# Substitutions in a 78-Residue Minibinder Against a Bacterial Lysozyme

The target is lysozyme from Oxalobacteraceae, possibly one domain of the full protein.

Target sequence: MAIDNVKQRLAAAGLAAALPLIVAFEGTFYAAYLDPVRIPTICRGHTGGVQLGQVATPEQCDDYTLQDLVKAKETIDSCMHTPLNDNQRAAFASFVFNVGHGKAGVKDGFCVLKSGRPSTMVTMLNASNIAGACNQLPLWNTAEGKVYPGLTKRRAAERELCLKAPT

Starting minibinder, the first working design: MDEFEDDPDAKELKELLRKYLKKKGRLDEFDEAVKAALEFAYALYQRMEYNGYSPEGFTPEEIFEQFLLTYKGYRDLQ

In silico complex, binder last:
Amino acid sequence: MAIDNVKQRLAAAGLAAALPLIVAFEGTFYAAYLDPVRIPTICRGHTGGVQLGQVATPEQCDDYTLQDLVKAKETIDSCMHTPLNDNQRAAFASFVFNVGHGKAGVKDGFCVLKSGRPSTMVTMLNASNIAGACNQLPLWNTAEGKVYPGLTKRRAAERELCLKAPT
Amino acid sequence: MDEFEDDPDAKELKELLRKYLKKKGRLDEFDEAVKAALEFAYALYQRMEYNGYSPEGFTPEEIFEQFLLTYKGYRDLQ
């Protein structure tokens, strides 16, 4: 019942296809834990207001995931104006869920790079080159200069979803 | 997951759990608890890989302590 409501709300926002990706790559943790950078985390990578000792139900985890995917969509909409189909939107929302907006001088992200310039991905999207933007996803497989095979796998799954749309 | 059961960290987690359950008089739960603990640790390590985090900051003891927060019956005794 509550799970059906979250799936319906995701579908209404064109984000339903992102949920399996988030579950696969974030896992689900019903009790809060500290991630390696010591941020309290719960459910599918949810942070912010999380305290050690917090426990969540499956329904609360689904609600956190919905909130975080909607926030990812809002981030996309803040810096990109090209219409996307549901598969494309879900793929980029999954990416932004993981990588974020970006911040000049600090970290690369969907909207902005450390350099302060837009990402190549968002530049391609704003030029209506959606397939080119989908093909940028595999390049985002490093953290602190190291390639992570798990990030490579995650980006490939997002690219596959992203490219389903061009028919 | 099958290869994780032979990992030194998985073996240490099993020993921590055995000692805990023995101390609590709950050794009859060992097989169920081991399965749950190894699934938790494996999922946590996979999440780290899929998010680009090094797991070196997570010792088996730290993972064990966090697992106990979720294990059946632990929270009900607090």
């Amino acid at each position: 019942m509550a799970i059906d409501n979250v799936k319906q709300r995701l579908a209404a926002a064109g984000l339903a296809a992102a949920l399996p990706l988030i579950v696969a790559f974030e896992g689900t943790f019903y009790a809060a834990y500290l991630d390696p950078v010591r941020i309290p985390t719960i459910c599918r990578g949810h942070t912010g207001g999380v305290q050690l000792g917090q426990v969540a139900t499956p329904e609360q985890c689904d609600d956190y995931t919905l909130q975080d995917l909607v926030k990812a969509k809002e981030t996309i909409d803040s810096c990109m104006h090209t219409p996307l189909n549901d598969n494309q939107r879900a793929a980029f929302a999954s990416f932004v869920f993981n990588v974020g907006h970006g911040k000049a001088g600090v970290k690369d992200g969907f909207c902005v790079l450390k350099s302060g310039r837009p990402s190549t991905m968002v530049t391609m999207l704003n030029a209506s080159n959606i397939a080119g933007a989908c093909n940028q996803l595999p390049l985002w497989n490093t953290a602190e200069g190291k390639v992570y095979p798990g990030l490579t796998k995650r980006r490939a799954a997002e690219r596959e979803l992203c490219l389903k749309a061009p028919t | 997951m099958d290869e994780f059961e032979d990992d030194p960290d998985a073996k240490e987690l099993k020993e921590l759990l055995r000692k805990y359950l023995k101390k609590k008089g709950r050794l009859d739960e060992f097989d169920e608890a081991v399965k749950a603990a190894l699934e938790f640790a494996y999922a946590l390590y996979q999440r780290m890989e899929y998010n680009g985090y090094s797991p070196e900051g997570f010792t088996p003891e730290e993972i064990f302590e966090q697992f106990l927060l979720t294990y059946k019956g632990y929270r009900d005794l607090q």

All structures and binding effects described here were computed from models, and none has been tested by experiment.

1. The first candidate combined the mutations E49W and F58M. In the working design, Glu49 on the binder's third helix lay against the target's Tyr148 and Gly150, and its side chain hydrogen-bonded to the backbone of Gly150. Phe58, in a binder loop, packed against the target's Asp35 and Pro36. The double mutant was predicted to keep the affinity of the working design, which therefore stayed unchanged. Trp49 rested on Pro149 and Gly150 without the hydrogen bond, while Met58 kept only Pro36. The broad apolar surface of tryptophan may have made up for the lost polar contact.

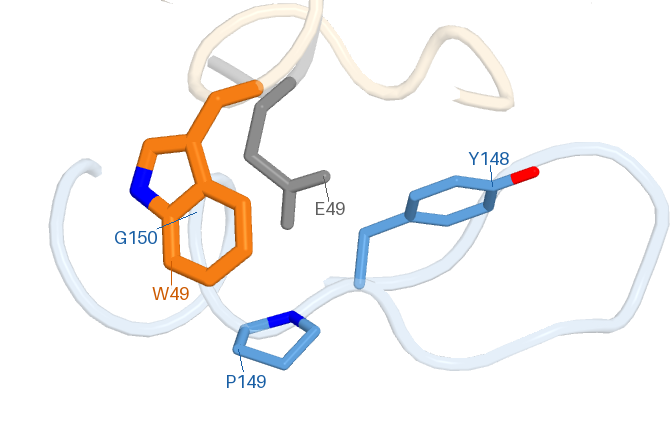
Close-up of E49W, with the old side chain in gray, the new one in orange and the target's Tyr148, Pro149 and Gly150 in blue. Only one of the repeated predictions is pictured each time, with dashes for its possible hydrogen bonds; some don't hold up in repeat predictions, and the text doesn't count them.

2. The second candidate carried A43M, L44A, Q66R and L69H. On helix 3, Ala43 packed on the target's Phe29, and Leu44 on Phe29 and Tyr33. On helix 4, Gln66 packed on Tyr33 and its side chain hydrogen-bonded to the backbone of Leu34, while Leu69 only grazed Ala31 and Ala32. The candidate's affinity for the target was estimated to be lower than that of the working design, so it was set aside. Met43 shifted to Gly27, Ala44 kept only Phe29, Arg66 lost its hydrogen bond, and His69 still made only slight contact. Elsewhere, Phe58 lost its packing and Asn51 its hydrogen bond to Arg154. Weaker apolar packing at position 44 may have contributed, but the four changes cannot be separated.

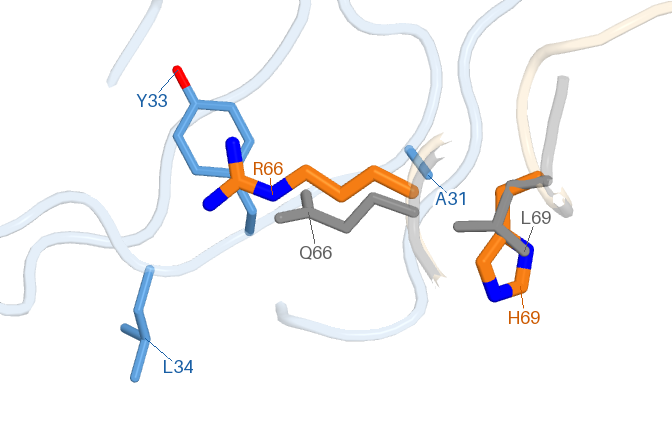
Close-up of Q66R and L69H, with the old binder laid onto the new pose and the target's Ala31, Tyr33 and Leu34 drawn.

3. The third candidate combined F40W, R47E, E49L and F58R. Phe40 packed on the target's Phe29. Arg47 packed on Glu26 and Phe29, formed a salt bridge with Glu26 and hydrogen-bonded to Tyr33. Glu49 and Phe58 made the contacts already described. After these mutations, the predicted affinity was far lower, and the working design was retained. The model could not place this candidate reliably, so no new contacts can be read from it. One plausible factor is R47E, which would set a negative charge near the target's negative Glu26.

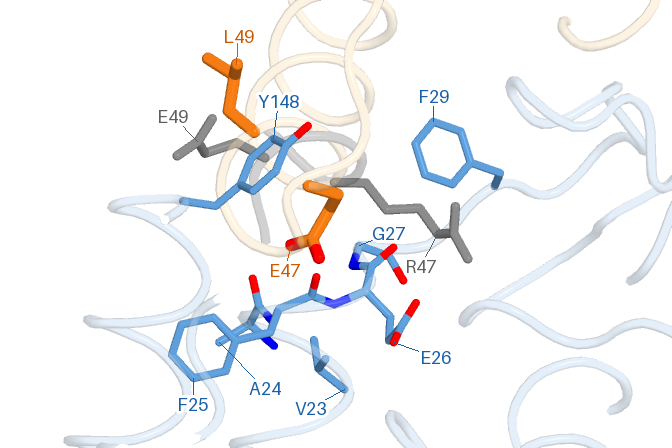
Close-up of R47E and E49L, with the variant laid onto the earlier design's pose and the target's Val23, Ala24, Phe25, Glu26, Gly27, Phe29 and Tyr148 drawn.

4. The fourth candidate paired E49K with L69N. Glu49 still had its packing on Tyr148 and Gly150 and its hydrogen bond to the Gly150 backbone; Leu69 touched Ala31 and Ala32 only lightly. Per the model, binding moved downward relative to the working design, which was kept. Lys49 packed on Gly150 alone, and Asn69 made no lasting contact with the target. The positive charge of lysine may be unwelcome here, since the target's Lys153 is nearby, though L69N could also have played a part.

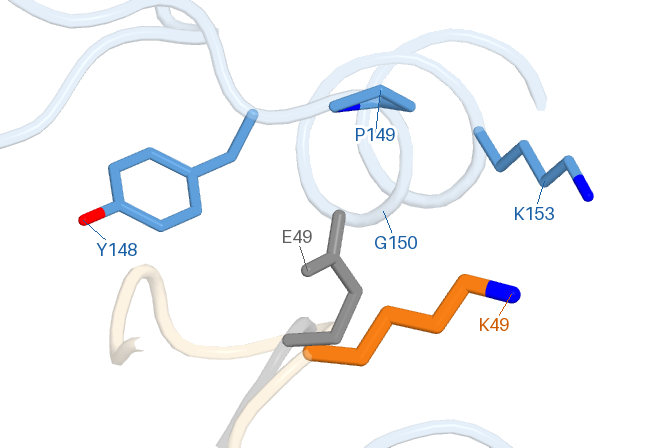
Close-up of E49K, with the target's Tyr148, Pro149, Gly150 and Lys153 drawn.

5. The fifth candidate carried Q66M and R75Y, both on helix 4. Gln66 packed on the target's Tyr33 and hydrogen-bonded to the Leu34 backbone, while Arg75 lightly touched Gly53 and Val55. This pair was expected to leave affinity about where it was, and the working design did not change. Met66 kept Tyr33 but gave up the hydrogen bond, Tyr75 had no lasting contact, and Phe58 no longer packed on Asp35. Methionine's apolar packing on the tyrosine ring may have been enough to offset the loss.

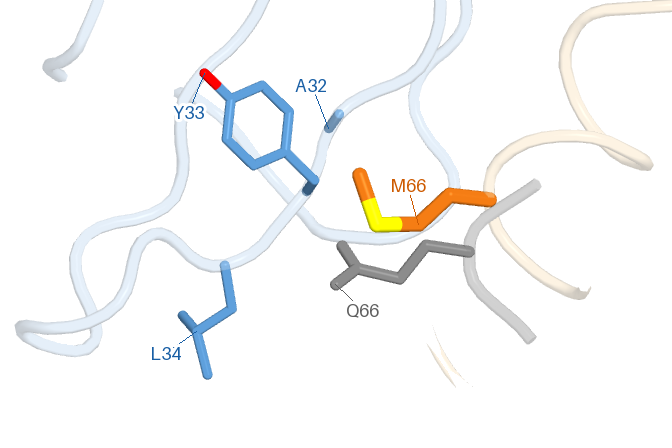
Close-up of Q66M, with the target's Ala32, Tyr33 and Leu34 drawn.

6. The sixth candidate combined L44A and L69F. Leu44 packed on the target's Phe29 and Tyr33, and Leu69 made its slight contact with Ala31 and Ala32. The candidate's affinity was estimated to be lower than that of the working design, which again remained in place. Ala44 now only brushed Phe29, Phe69 found no steady partner, and Phe58 lost Asp35. Alanine probably offers too little apolar surface for the two target rings, although L69F was not tested separately.

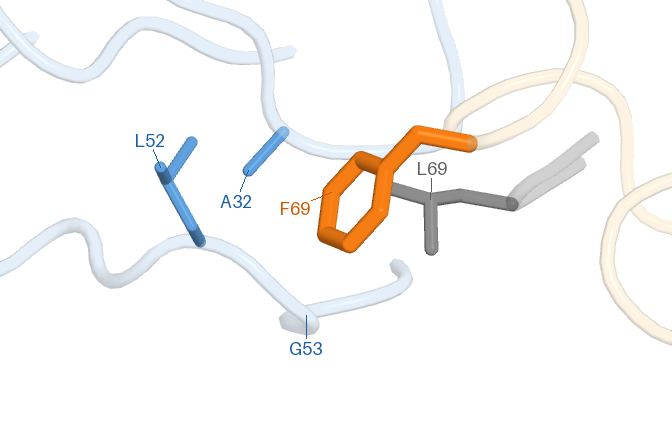
Close-up of L69F, with the target's Ala32, Leu52 and Gly53 drawn.

7. The seventh candidate joined F40D to Y53F. Phe40 packed on the target's Phe29, and Tyr53, in a loop, packed on Pro36. After the two mutations, the predicted affinity was lower, and the candidate was not carried forward. Asp40 barely reached Phe29, whereas Phe53 still packed on Pro36. A charged side chain is a poor partner for an aromatic ring, which makes F40D the likelier cause, but the pair was judged only together.

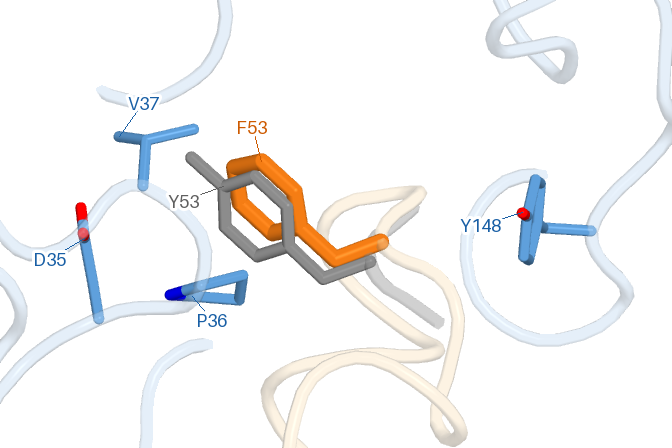
Close-up of Y53F, with the target's Asp35, Pro36, Val37 and Tyr148 drawn.

8. The eighth candidate carried R47H and R75F. Arg47 had its salt bridge with the target's Glu26, its packing on Glu26 and Phe29, and its hydrogen bond to Tyr33; Arg75 had only slight contact with Gly53 and Val55. Per the model, binding moved downward, leaving the working design as it was. His47 kept Phe29 and the bond to Tyr33, and its side chain hydrogen-bonded to the backbone of Glu26, but the salt bridge was gone. Phe75 made no steady contact. Loss of that charge pairing is a reasonable, unproven explanation.

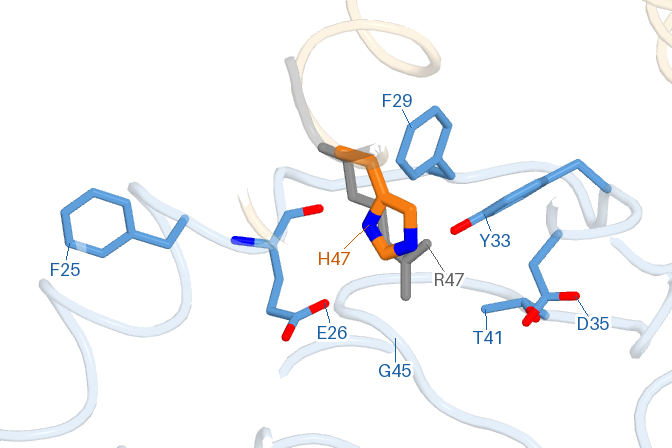
Close-up of R47H, with the target's Phe25, Glu26, Phe29, Tyr33, Asp35, Thr41 and Gly45 drawn.

9. The ninth candidate combined F58L and Q66N. Phe58 packed on the target's Asp35 and Pro36, and Gln66 on Tyr33, with its hydrogen bond to the Leu34 backbone. The candidate was predicted to gain a large amount of affinity, and it became the new working design. Leu58 packed on Pro36 alone, while Asn66 preserved both contacts of the glutamine. The backbone of the binder's Gly57 also gained a hydrogen bond to the target's Arg38. That added polar contact may have helped, but it hardly accounts for so large a change.

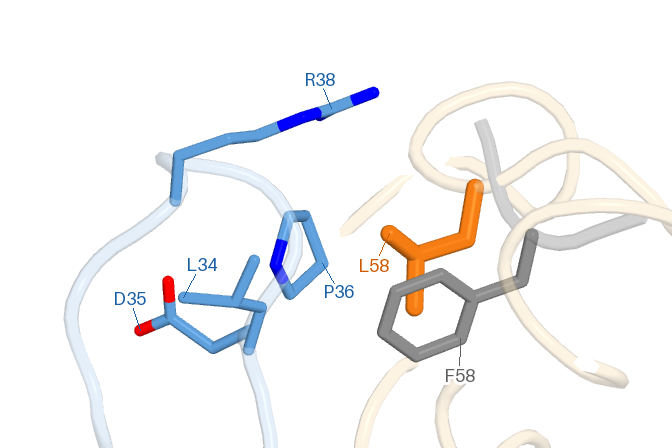
Close-up of F58L, with the target's Leu34, Asp35, Pro36 and Arg38 drawn.

10. The tenth candidate added M48I and S54W. Met48 packed on the target's Pro36, and the backbone of Ser54, in a loop, hydrogen-bonded to Tyr148. The candidate's affinity was estimated to be far lower than that of the working design, so both mutations were dropped. Ile48 kept Pro36; Trp54 kept the backbone bond and also packed on Pro36. Elsewhere, Leu44 lost Phe29, Arg47 lost its packing on Glu26, and Asn51 lost its hydrogen bond to Glu26. The bulk of tryptophan may have disturbed these neighbors, though M48I cannot be excluded.

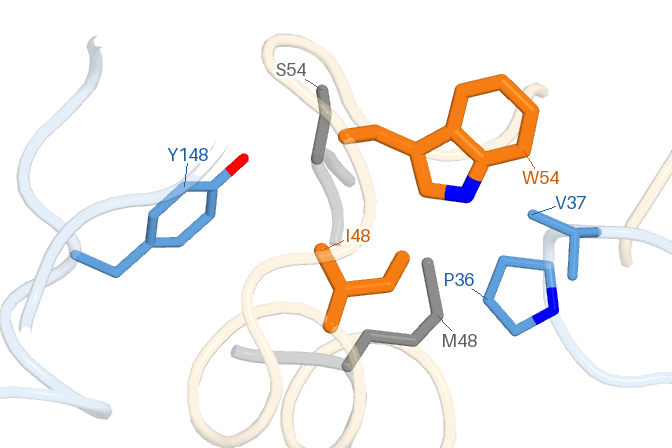
Close-up of S54W and M48I, with the target's Pro36, Val37 and Tyr148 drawn.

11. The eleventh candidate carried L44Q, N51D, S54E and L69P. Leu44 packed on the target's Phe29 and Tyr33, Asn51 hydrogen-bonded to Glu26, Asn98 and Arg154, the Ser54 backbone bonded to Tyr148, and Leu69 now packed on Leu52. After the four mutations, the predicted affinity was far lower, and the working design stood. No reliable placement emerged, so the new contacts are unknown. Asp51 would bring a negative charge toward Glu26, one possible problem among several.

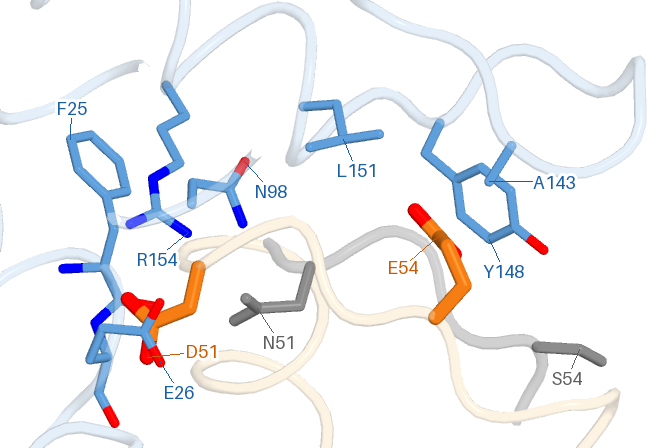
Close-up of N51D and S54E, with the variant laid onto the earlier design's pose and the target's Phe25, Glu26, Asn98, Ala143, Tyr148, Leu151 and Arg154 drawn.

12. The twelfth candidate placed two alanines on helix 4, T70A and G73A. Thr70 packed on the target's Ala31, while Gly73 had no steady contact. Per the model, binding moved upward, and this candidate became the working design. Ala70 touched Ala31 only lightly, and Ala73 made slight contact with Val55. These small shifts do not really explain the improvement.

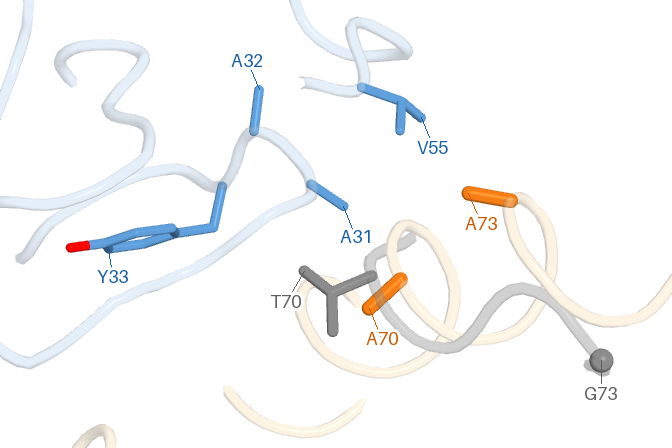
Close-up of T70A and G73A, with the target's Ala31, Ala32, Tyr33 and Val55 drawn.

13. The thirteenth candidate combined E49F, N66D, L69E and A70F. Glu49 contacted Tyr148 and Gly150, Asn66 contacted Tyr33 and the Leu34 backbone, Leu69 packed on Leu52, and Ala70 grazed Ala31. The candidate was predicted to lose a great deal of affinity, and it was rejected. The binder settled in a different pose: Phe49 packed on Val99, Trp140, Thr142 and Leu151, Asp66 formed a salt bridge with Arg38, and Phe70 packed on Phe29, Ala31 and Tyr33. Glu69 had no steady contact, perhaps because its charge suits apolar Leu52 poorly. Plentiful new contacts did not amount to better predicted binding.

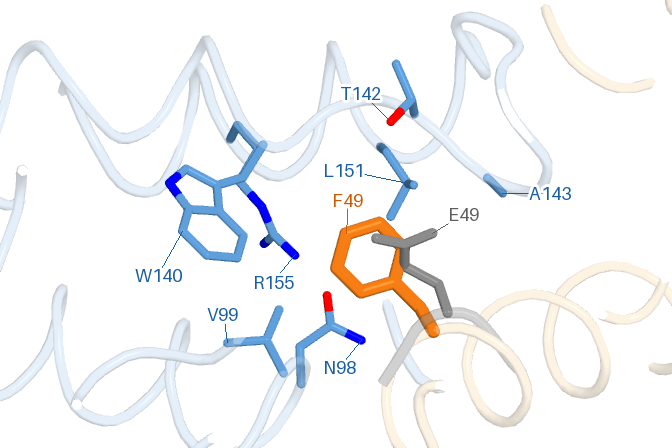
Close-up of E49F, with the old binder laid onto the new pose and the target's Asn98, Val99, Trp140, Thr142, Ala143, Leu151 and Arg155 drawn.

14. The fourteenth candidate carried E5K on helix 1 and L68I on helix 4. Neither Glu5 nor Leu68 had a steady contact with the target. The candidate's affinity was estimated to be far lower than that of the working design, which was retained. Lys5 and Ile68 made no steady contact either. Leu58 gained packing on Asp35, and Asn51 lost its hydrogen bond to Glu26. The contacts do not explain a drop of this size.

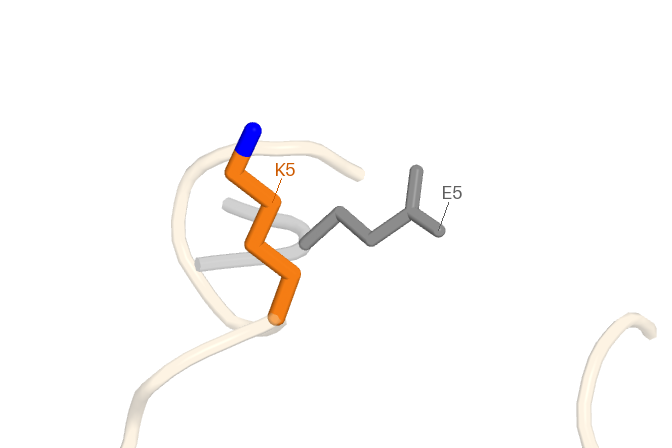
Close-up of E5K, where no target residue is close enough to be drawn.

15. The fifteenth candidate combined F64L, L69I, Y71R and Y74F, all on helix 4. Only Leu69 had a steady contact, packing on the target's Leu52. After these mutations, the predicted affinity was higher, and the candidate became the working design. Ile69 kept Leu52, and Phe74 packed on Tyr30, Ala31 and Val55; Leu64 and Arg71 stayed clear of the target. Leu58 also gained Asp35, Ala73 gained Gly53, and Leu77 gained Val55. Phenylalanine's apolar ring plausibly suits this patch, but the four changes were not separated.

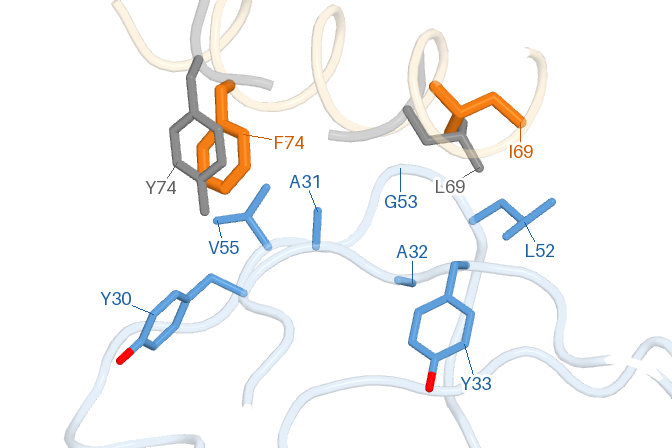
Close-up of L69I and Y74F, with the target's Tyr30, Ala31, Ala32, Tyr33, Leu52, Gly53 and Val55 drawn.

This fifteenth candidate was the best design overall, with predicted affinity far above that of the starting minibinder.

Best design sequence: MDEFEDDPDAKELKELLRKYLKKKGRLDEFDEAVKAALEFAYALYQRMEYNGYSPEGLTPEEILENFLIARKAFRDLQ

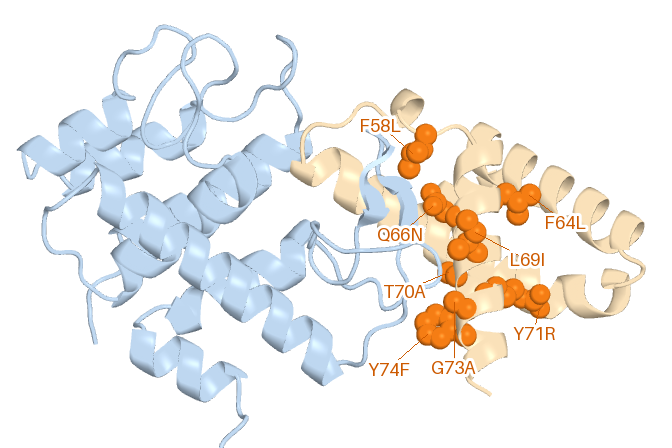
The whole complex of the best design, with the target in pale blue, the binder in pale orange and the side chains that differ from the start as orange spheres.

**What this target wants from a binder**

The predictions favor a third helix that sets apolar side chains against the target's Phe29 and Tyr33. Phe40 and Leu44 do this work, and candidates with aspartate at 40 or alanine at 44 fell. Between them and the loops, position 47 favors arginine, which pairs with Glu26; histidine and glutamate both appeared in weaker candidates. Asn51 is best left as a neutral, polar residue.

Position 49 favors glutamate, which can bond to the Gly150 backbone. Tryptophan was tolerated alongside F58M, but lysine, leucine and phenylalanine all came with losses. In the loops, apolar residues at 53 and 58 suit Pro36, with leucine at 58 in the best design. Ser54 binds through its backbone, and replacing it with tryptophan or glutamate accompanied large drops.

On helix 4, position 66 favors asparagine, which packs on Tyr33 and bonds to the Leu34 backbone; methionine was tolerated. Position 69 favors leucine or isoleucine against Leu52, and its polar, charged, proline and phenylalanine replacements all appeared in weaker candidates. Small alanines at 70 and 73 and phenylalanine at 74 accompanied gains. Most of these mutations were tested in combination, so each preference is provisional. Residues far from the target also deserve caution, as the candidate with E5K and L68I showed.